Engineer: The target is an AbiEi antitoxin C-terminal domain-containing protein from Micrococcaceae.

Target sequence: MTTSHNDAPFSITNEYHLYVPNNPYNASELSAMAYHGMLRPQFGPFYVDIDLPDTASQRAKSVRMIGERLISGSWTATLLTAAWIHLGGQAPEFFEAATACTTRQRKRSRIMSSAIRQSDYLERSDISDEDLQIIGGVVVTAPELTIMDLLRIGGTQRHQDRAYELLDRVNIDSLRQRFDAHSALPDIGTAQQLFESLVRQYQSIHRMVV

Starting minibinder: SLEDQNRFLREVEDADDDELEPLVRAFAERNGIDPDEFMAAVEELPGPSGVLYALAIHFPGYWDFKRPELQ

Predicted starting complex, target first:
Amino acid sequence: MTTSHNDAPFSITNEYHLYVPNNPYNASELSAMAYHGMLRPQFGPFYVDIDLPDTASQRAKSVRMIGERLISGSWTATLLTAAWIHLGGQAPEFFEAATACTTRQRKRSRIMSSAIRQSDYLERSDISDEDLQIIGGVVVTAPELTIMDLLRIGGTQRHQDRAYELLDRVNIDSLRQRFDAHSALPDIGTAQQLFESLVRQYQSIHRMVV
Amino acid sequence: SLEDQNRFLREVEDADDDELEPLVRAFAERNGIDPDEFMAAVEELPGPSGVLYALAIHFPGYWDFKRPELQ
């Protein structure tokens, strides 16, 4: 019988099933374990066991750990960070969130990249309670809003690729109506053209598969 | 302290490229860490993850901080 010393200090990384360097494995050990297929990388310095179910809630925990330290006020995961929480795959390079601070969001920074303020959501009449989800303790833009933000604000092929993948998570006709109803928003016309292009591609592939 | 480490992370976020290395080195010095060793840890990983890893390496428990409302 092994006597566990369960009086050890509470470990939030153990509760979240996250590995981080020097707790107890160093960075080289974690990298080697991932290379050998024992771990899966998460956002930032975190890893999980390969056998742990890859859920949105689990992915959100690594985002939560970073956001709680980086941002002193309330925040919402957006853009590529929101997309990664919903879809999984390769974690994004930057932490993207809507925050209260406007001057920080306009600078390219070391860790965070965001063009969205939380107040921008509050000023739009089309934003409802269902557009902001709580996943793993993180407030995250829902798939429809995430697609709109990726296409209107994102600006890279990576943003478009993630928006395409999110089409599985939305009612396409409903999202089209949202674009139509808000045709006066900045950059919305370009975003709608991209959206319709992605929808045509999506429907072509999925009609052929059926 | 956790507060000082969180403040450092946010200062790194705010820093321009030419301000970053002095900021990181000053942080290491005031915490009794060899600035060259700390910078090496920051630079070991590409992109913004380096600071996150350096904090894990040199400050045991930083990422394992207990929240006041632990239930």

Analyst: All structures and binding effects here are predictions, as none of these binders has been made or tested.

Engineer: With the starting design as the template, what does P48H+W63E do?

Analyst: It is predicted to weaken binding greatly. In the template, binder P48 rests on target E93 and F94, while binder W63 sits among target V20, P45, F46, M65, I66 and R69. The variant has no reliable placement. A charge in that mostly hydrophobic pocket is probably costly, though P48H may contribute.

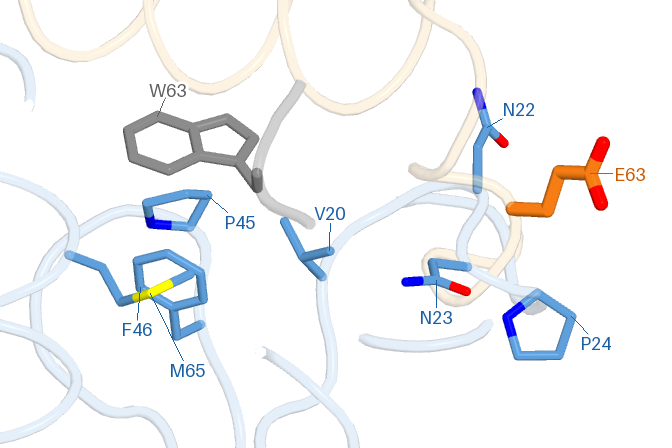
W63E overlaid on the template's pose, with the old side chain gray, the new one orange and target residues including V20, F46 and M65 blue. In every panel, a dashed line is a polar contact in that particular model; the discussion ignores those that don't recur across predictions.

Engineer: What about D14E+W63Q+F65M?

Analyst: That is a far poorer predicted binder, with an uncertain pose. Binder D14 has no steady partner and F65 only grazes target I12 and R69, so losing the tryptophan is the likeliest cause.

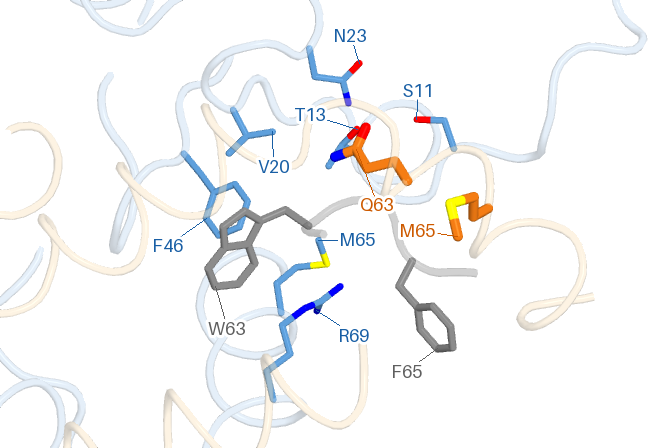
W63Q and F65M overlaid on the template's pose, near target F46, M65 and R69.

Engineer: And N6E+W63A?

Analyst: It is predicted to bind much more weakly. Binder N6 merely brushes target R69, whereas alanine at 63 would leave the pocket largely empty. That is an inference, since the variant's contacts cannot be assigned.

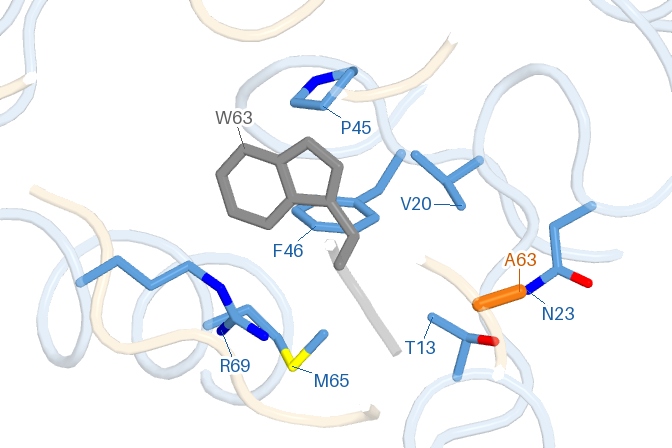
W63A overlaid on the template's pose, among target V20, P45, F46 and M65.

Engineer: How does R10M+A56L fare?

Analyst: The pair is predicted to weaken binding sharply, leaving no dependable pose. In the template, binder R10 hydrogen-bonds to the backbone of target R69, and binder A56, in helix 4, lies against target P21. Leucine may crowd that spot, but either mutation could be responsible.

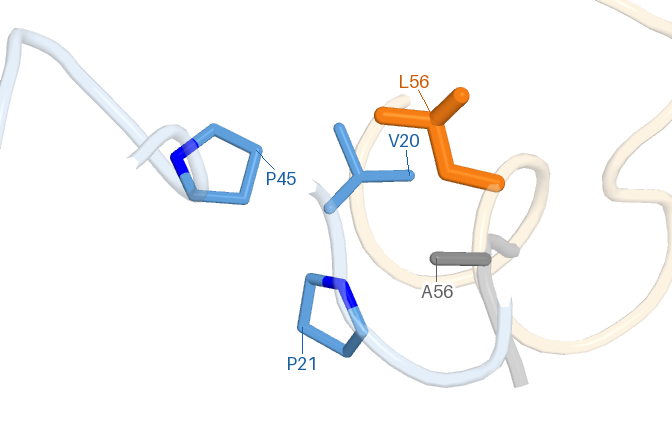
A56L beside target V20, P21 and P45.

Engineer: What happens with D17T+P48W?

Analyst: It is a much poorer predicted binder, and its placement is unclear. Threonine cannot keep binder D17's salt bridge to target R110, and tryptophan may fit badly where the compact P48 meets target E93 and F94.

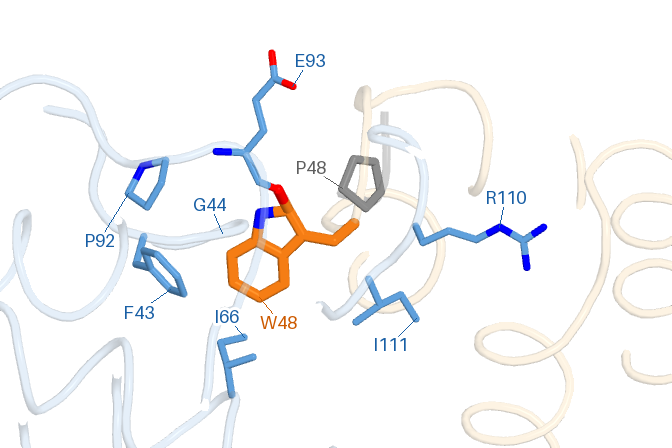
P48W near target F43, E93, R110 and I111.

Engineer: And A56F+W63Q?

Analyst: This variant is predicted to bind far more weakly, with no trustworthy pose. It adds bulk beside target P21 and takes the large ring out of the neighboring pocket, both plausible penalties.

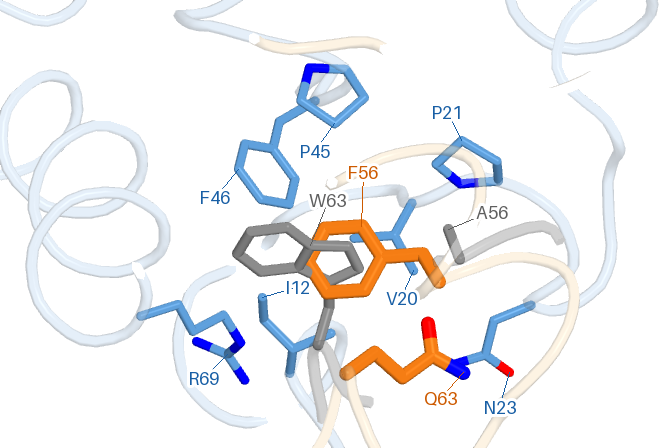
W63Q and A56F with target V20, P21, P45 and F46.

Engineer: What does N6Y+E13N do in helix 1?

Analyst: It is predicted to weaken binding severely. Binder E13 contacts target L70 and hydrogen-bonds to the backbone of target I111 and M112. The shorter asparagine might not reach, though the pose is too uncertain to tell and N6Y may also matter.

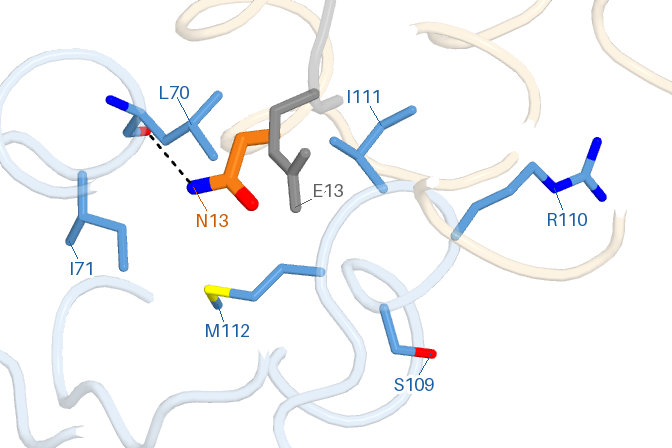
E13N near target L70, I111 and M112.

Engineer: How about L9F+R10L?

Analyst: That makes a far poorer predicted binder, without a settled placement. Binder L9 nestles against target R69, L70 and I111, where phenylalanine may be too bulky. Leucine at 10 also cannot make arginine's hydrogen bond.

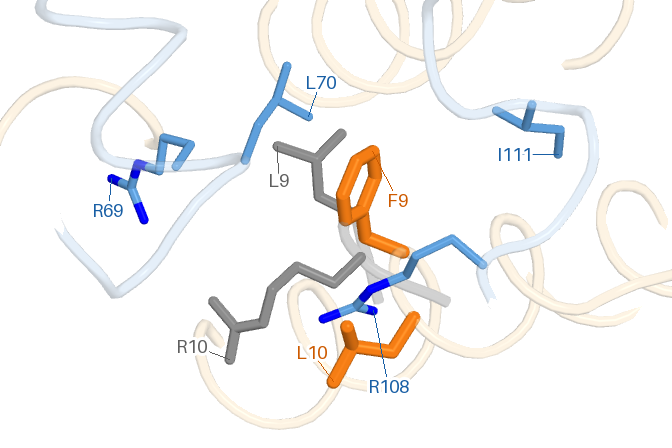
L9F and R10L facing target R69, L70 and I111.

Engineer: What does S49L give?

Analyst: It is predicted to bind more tightly and becomes the template. In helix 4, serine hardly reaches target G44, while leucine fits against target F43, G44 and I66, probably covering exposed hydrophobic surface. The pose shifts too, bringing binder L45 onto target P45 and binder P46 onto target E93, while binder L9 loses its packing with target L70.

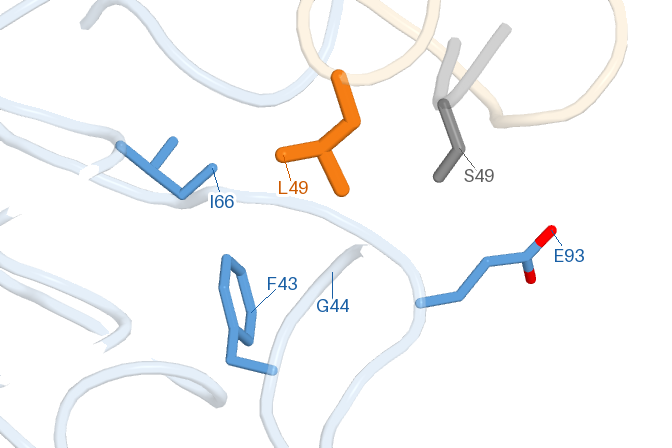
S49L with target F43, G44 and I66.

Engineer: On that template, what about L45M+R67P?

Analyst: It is a better predicted binder, and both loop mutations carry forward. Methionine keeps the contact with target P45 and adds G44. Binder R67 has no steady partner in the template, whereas proline meets target Y16, R64 and M65 in a shifted pose. Proline may stiffen the loop and avoid repulsion from target R64, but this round cannot divide the credit.

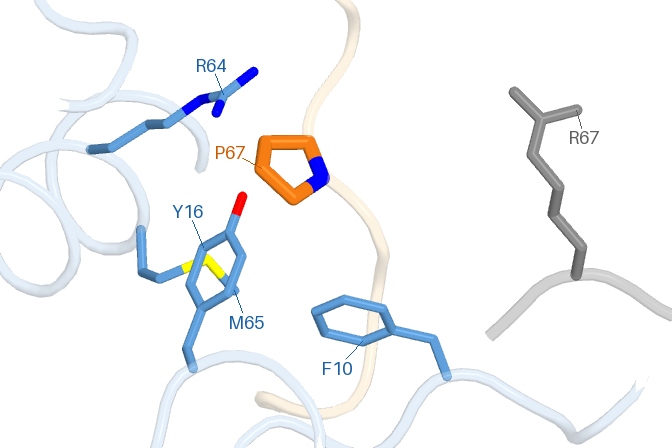
R67P near target Y16, R64 and M65, with the old binder overlaid on the new pose.

Engineer: And D17P+I57N+L70Y?

Analyst: Together they are predicted to weaken binding greatly. Binder position 57 loses its backbone hydrogen bond to target N22, and position 70 moves from target I134, G137 and V139 to F10, I12 and E15. The backbone bond between binder Y62 and target R69 also disappears, suggesting a disturbed loop. Proline at 17 gives up only a faint contact with target R108.

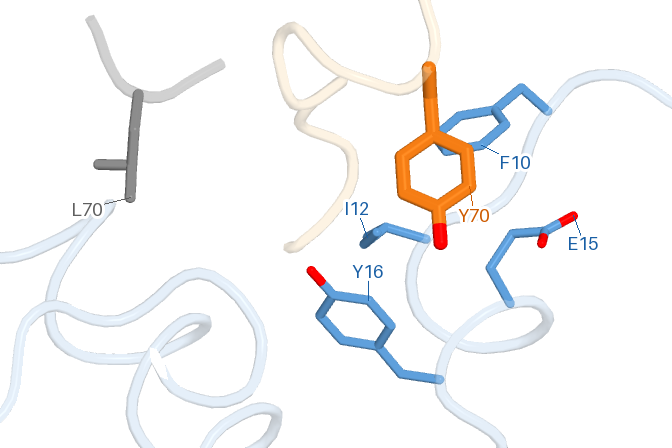
L70Y near target F10, I12 and E15, with the old binder overlaid on the new pose.

Engineer: What does D16E change?

Analyst: Predicted binding is about the same, so the template stays. This loop residue trades salt bridges with target K107 and R108 for pairing with R110. That basic stretch seems to accommodate either acid.

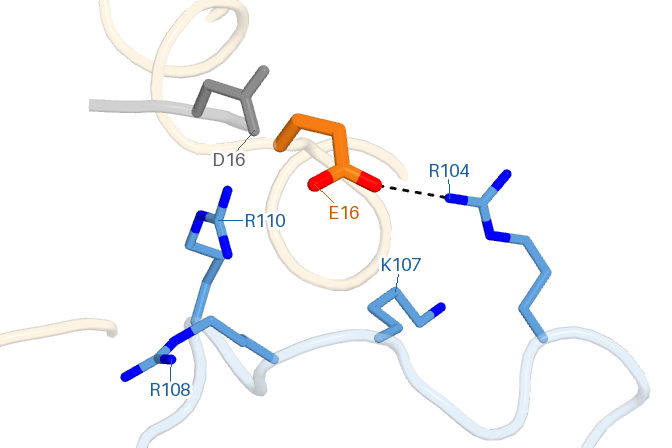
D16E beside target K107, R108 and R110.

Engineer: How does L9V+P67W compare?

Analyst: It is predicted to bind much more weakly. Binder position 9 skims the target either way, and tryptophan keeps proline's partners while adding target E68. Some packing is lost elsewhere, including binder L52 against target L70, but the contacts do not clearly explain so large a drop.

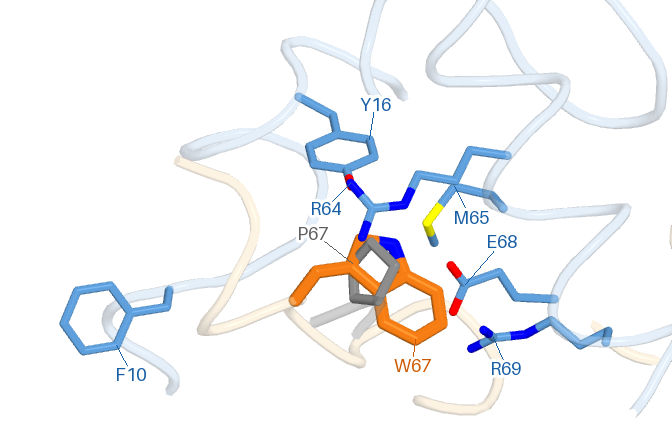
P67W with target Y16, R64, M65 and E68.

Engineer: What about P48V+I57M+D64F?

Analyst: That is a far poorer predicted binder. The pose shifts, and binder position 48 exchanges target E93, F94 and I111 for L70. Phenylalanine loses D64's hydrogen bonds to target N23 and the I12 backbone. Methionine at 57 keeps the backbone bond to target N22, so the other two mutations seem likelier causes.

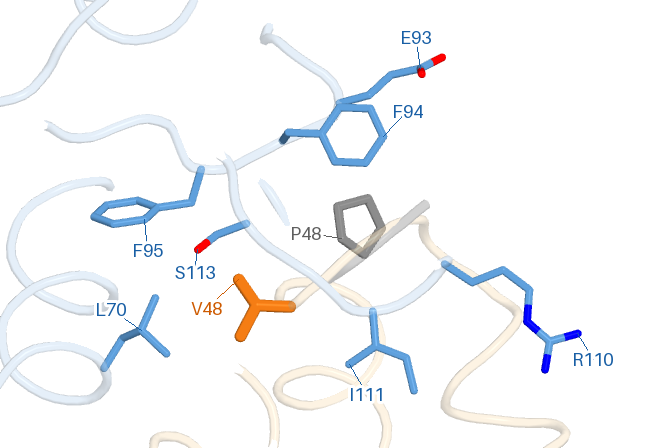
P48V near target L70, E93, F94 and I111.

Engineer: And R10D+L20V+G47W?

Analyst: The combination is predicted to strengthen binding and becomes the template. Binder G47 only grazes target E93, whereas tryptophan lies against target R110 and I111. Position 10 has no steady contact before or after, and V20 just brushes target R110. An aromatic face suits arginine and isoleucine, making W47 a plausible contributor, though no variant isolates it.

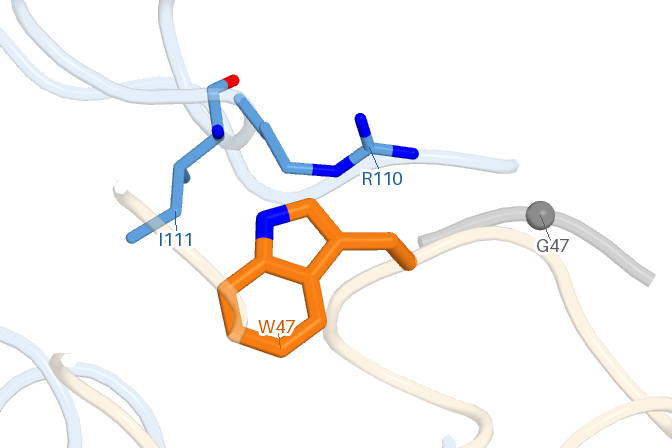
G47W beside target R110 and I111, with the old binder overlaid on the new pose.

Engineer: What does M45A do?

Analyst: It is predicted to weaken binding sharply, so methionine stays. Binder M45 leans on target G44, while alanine makes no lasting contact. As the only mutation, it suggests this position needs a long side chain to reach the surface.

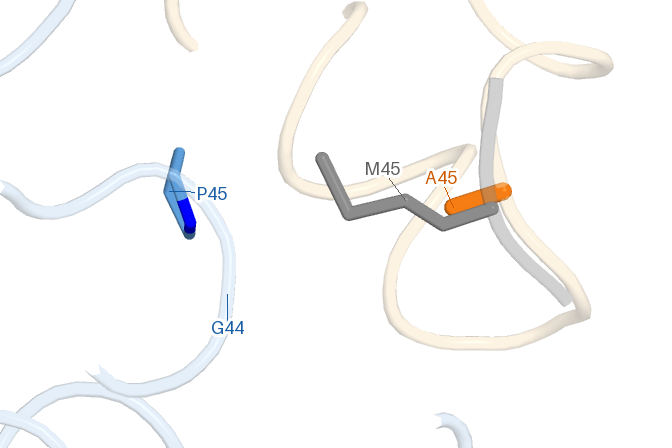
M45A facing target G44 and P45.

Engineer: How about D14N+A56G?

Analyst: It is predicted to bind more tightly, and both mutations are kept. Each position touches only lightly before and after, 14 near target R106 and 56 near target P21. Binder E13, however, gains a salt bridge with target R106 and contact with R110. The benefit may be indirect, and cannot be assigned to either mutation.

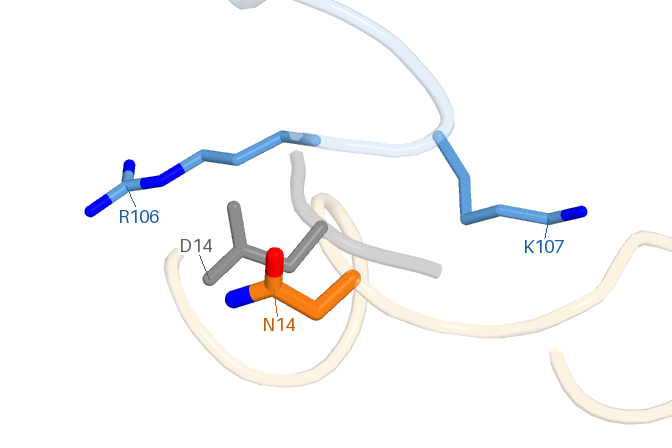
D14N near target R106 and K107.

Engineer: Which design ranks highest overall?

Analyst: The one carrying R10D+D14N+L20V+L45M+G47W+S49L+A56G+R67P. It is a far better predicted binder than the start, with a confidently modelled interface.

Its sequence: SLEDQNRFLDEVENADDDEVEPLVRAFAERNGIDPDEFMAAVEEMPWPLGVLYALGIHFPGYWDFKPPELQ

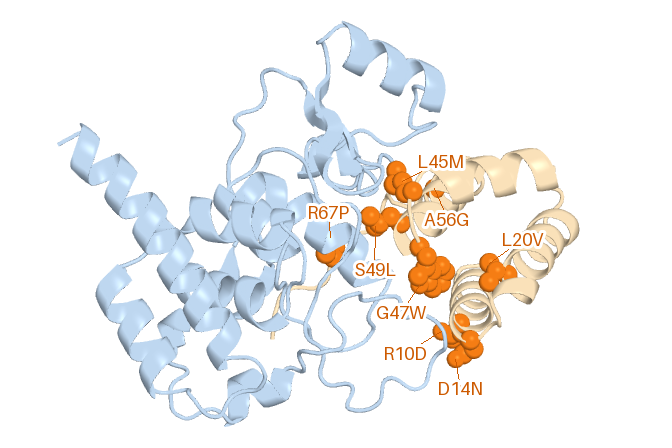
The whole final complex, with the target pale blue, the binder pale orange and side chains that differ from the start as orange spheres.

Engineer: What does this target want from a binder?

Analyst: The predictions favor a hydrophobic center, with binder W63 in the pocket around target V20, F46 and M65. Nearby, they favor leucine at 49 against target F43 and I66, and a long nonpolar side chain at 45 over target G44. These two preferences rest on single mutations, so they are the best supported. Binder L52 and Y53 extend the patch, W47 covers target R108 to R110, and prolines suit 48 and 67.

Around that center, the favored design sets acidic binder residues D10, E13, D16 and D17 against the target's basic R106 to R110 loop. It also keeps hydrogen bonds from binder D64 and the backbone at 57 and 62.

The predictions argue against alanine at 45. Less certainly, because those mutations come in combinations, they also disfavor small or polar residues at 63, bulk at 56, replacing P48 or P67, and giving up the hydrogen bonds of E13 or D64.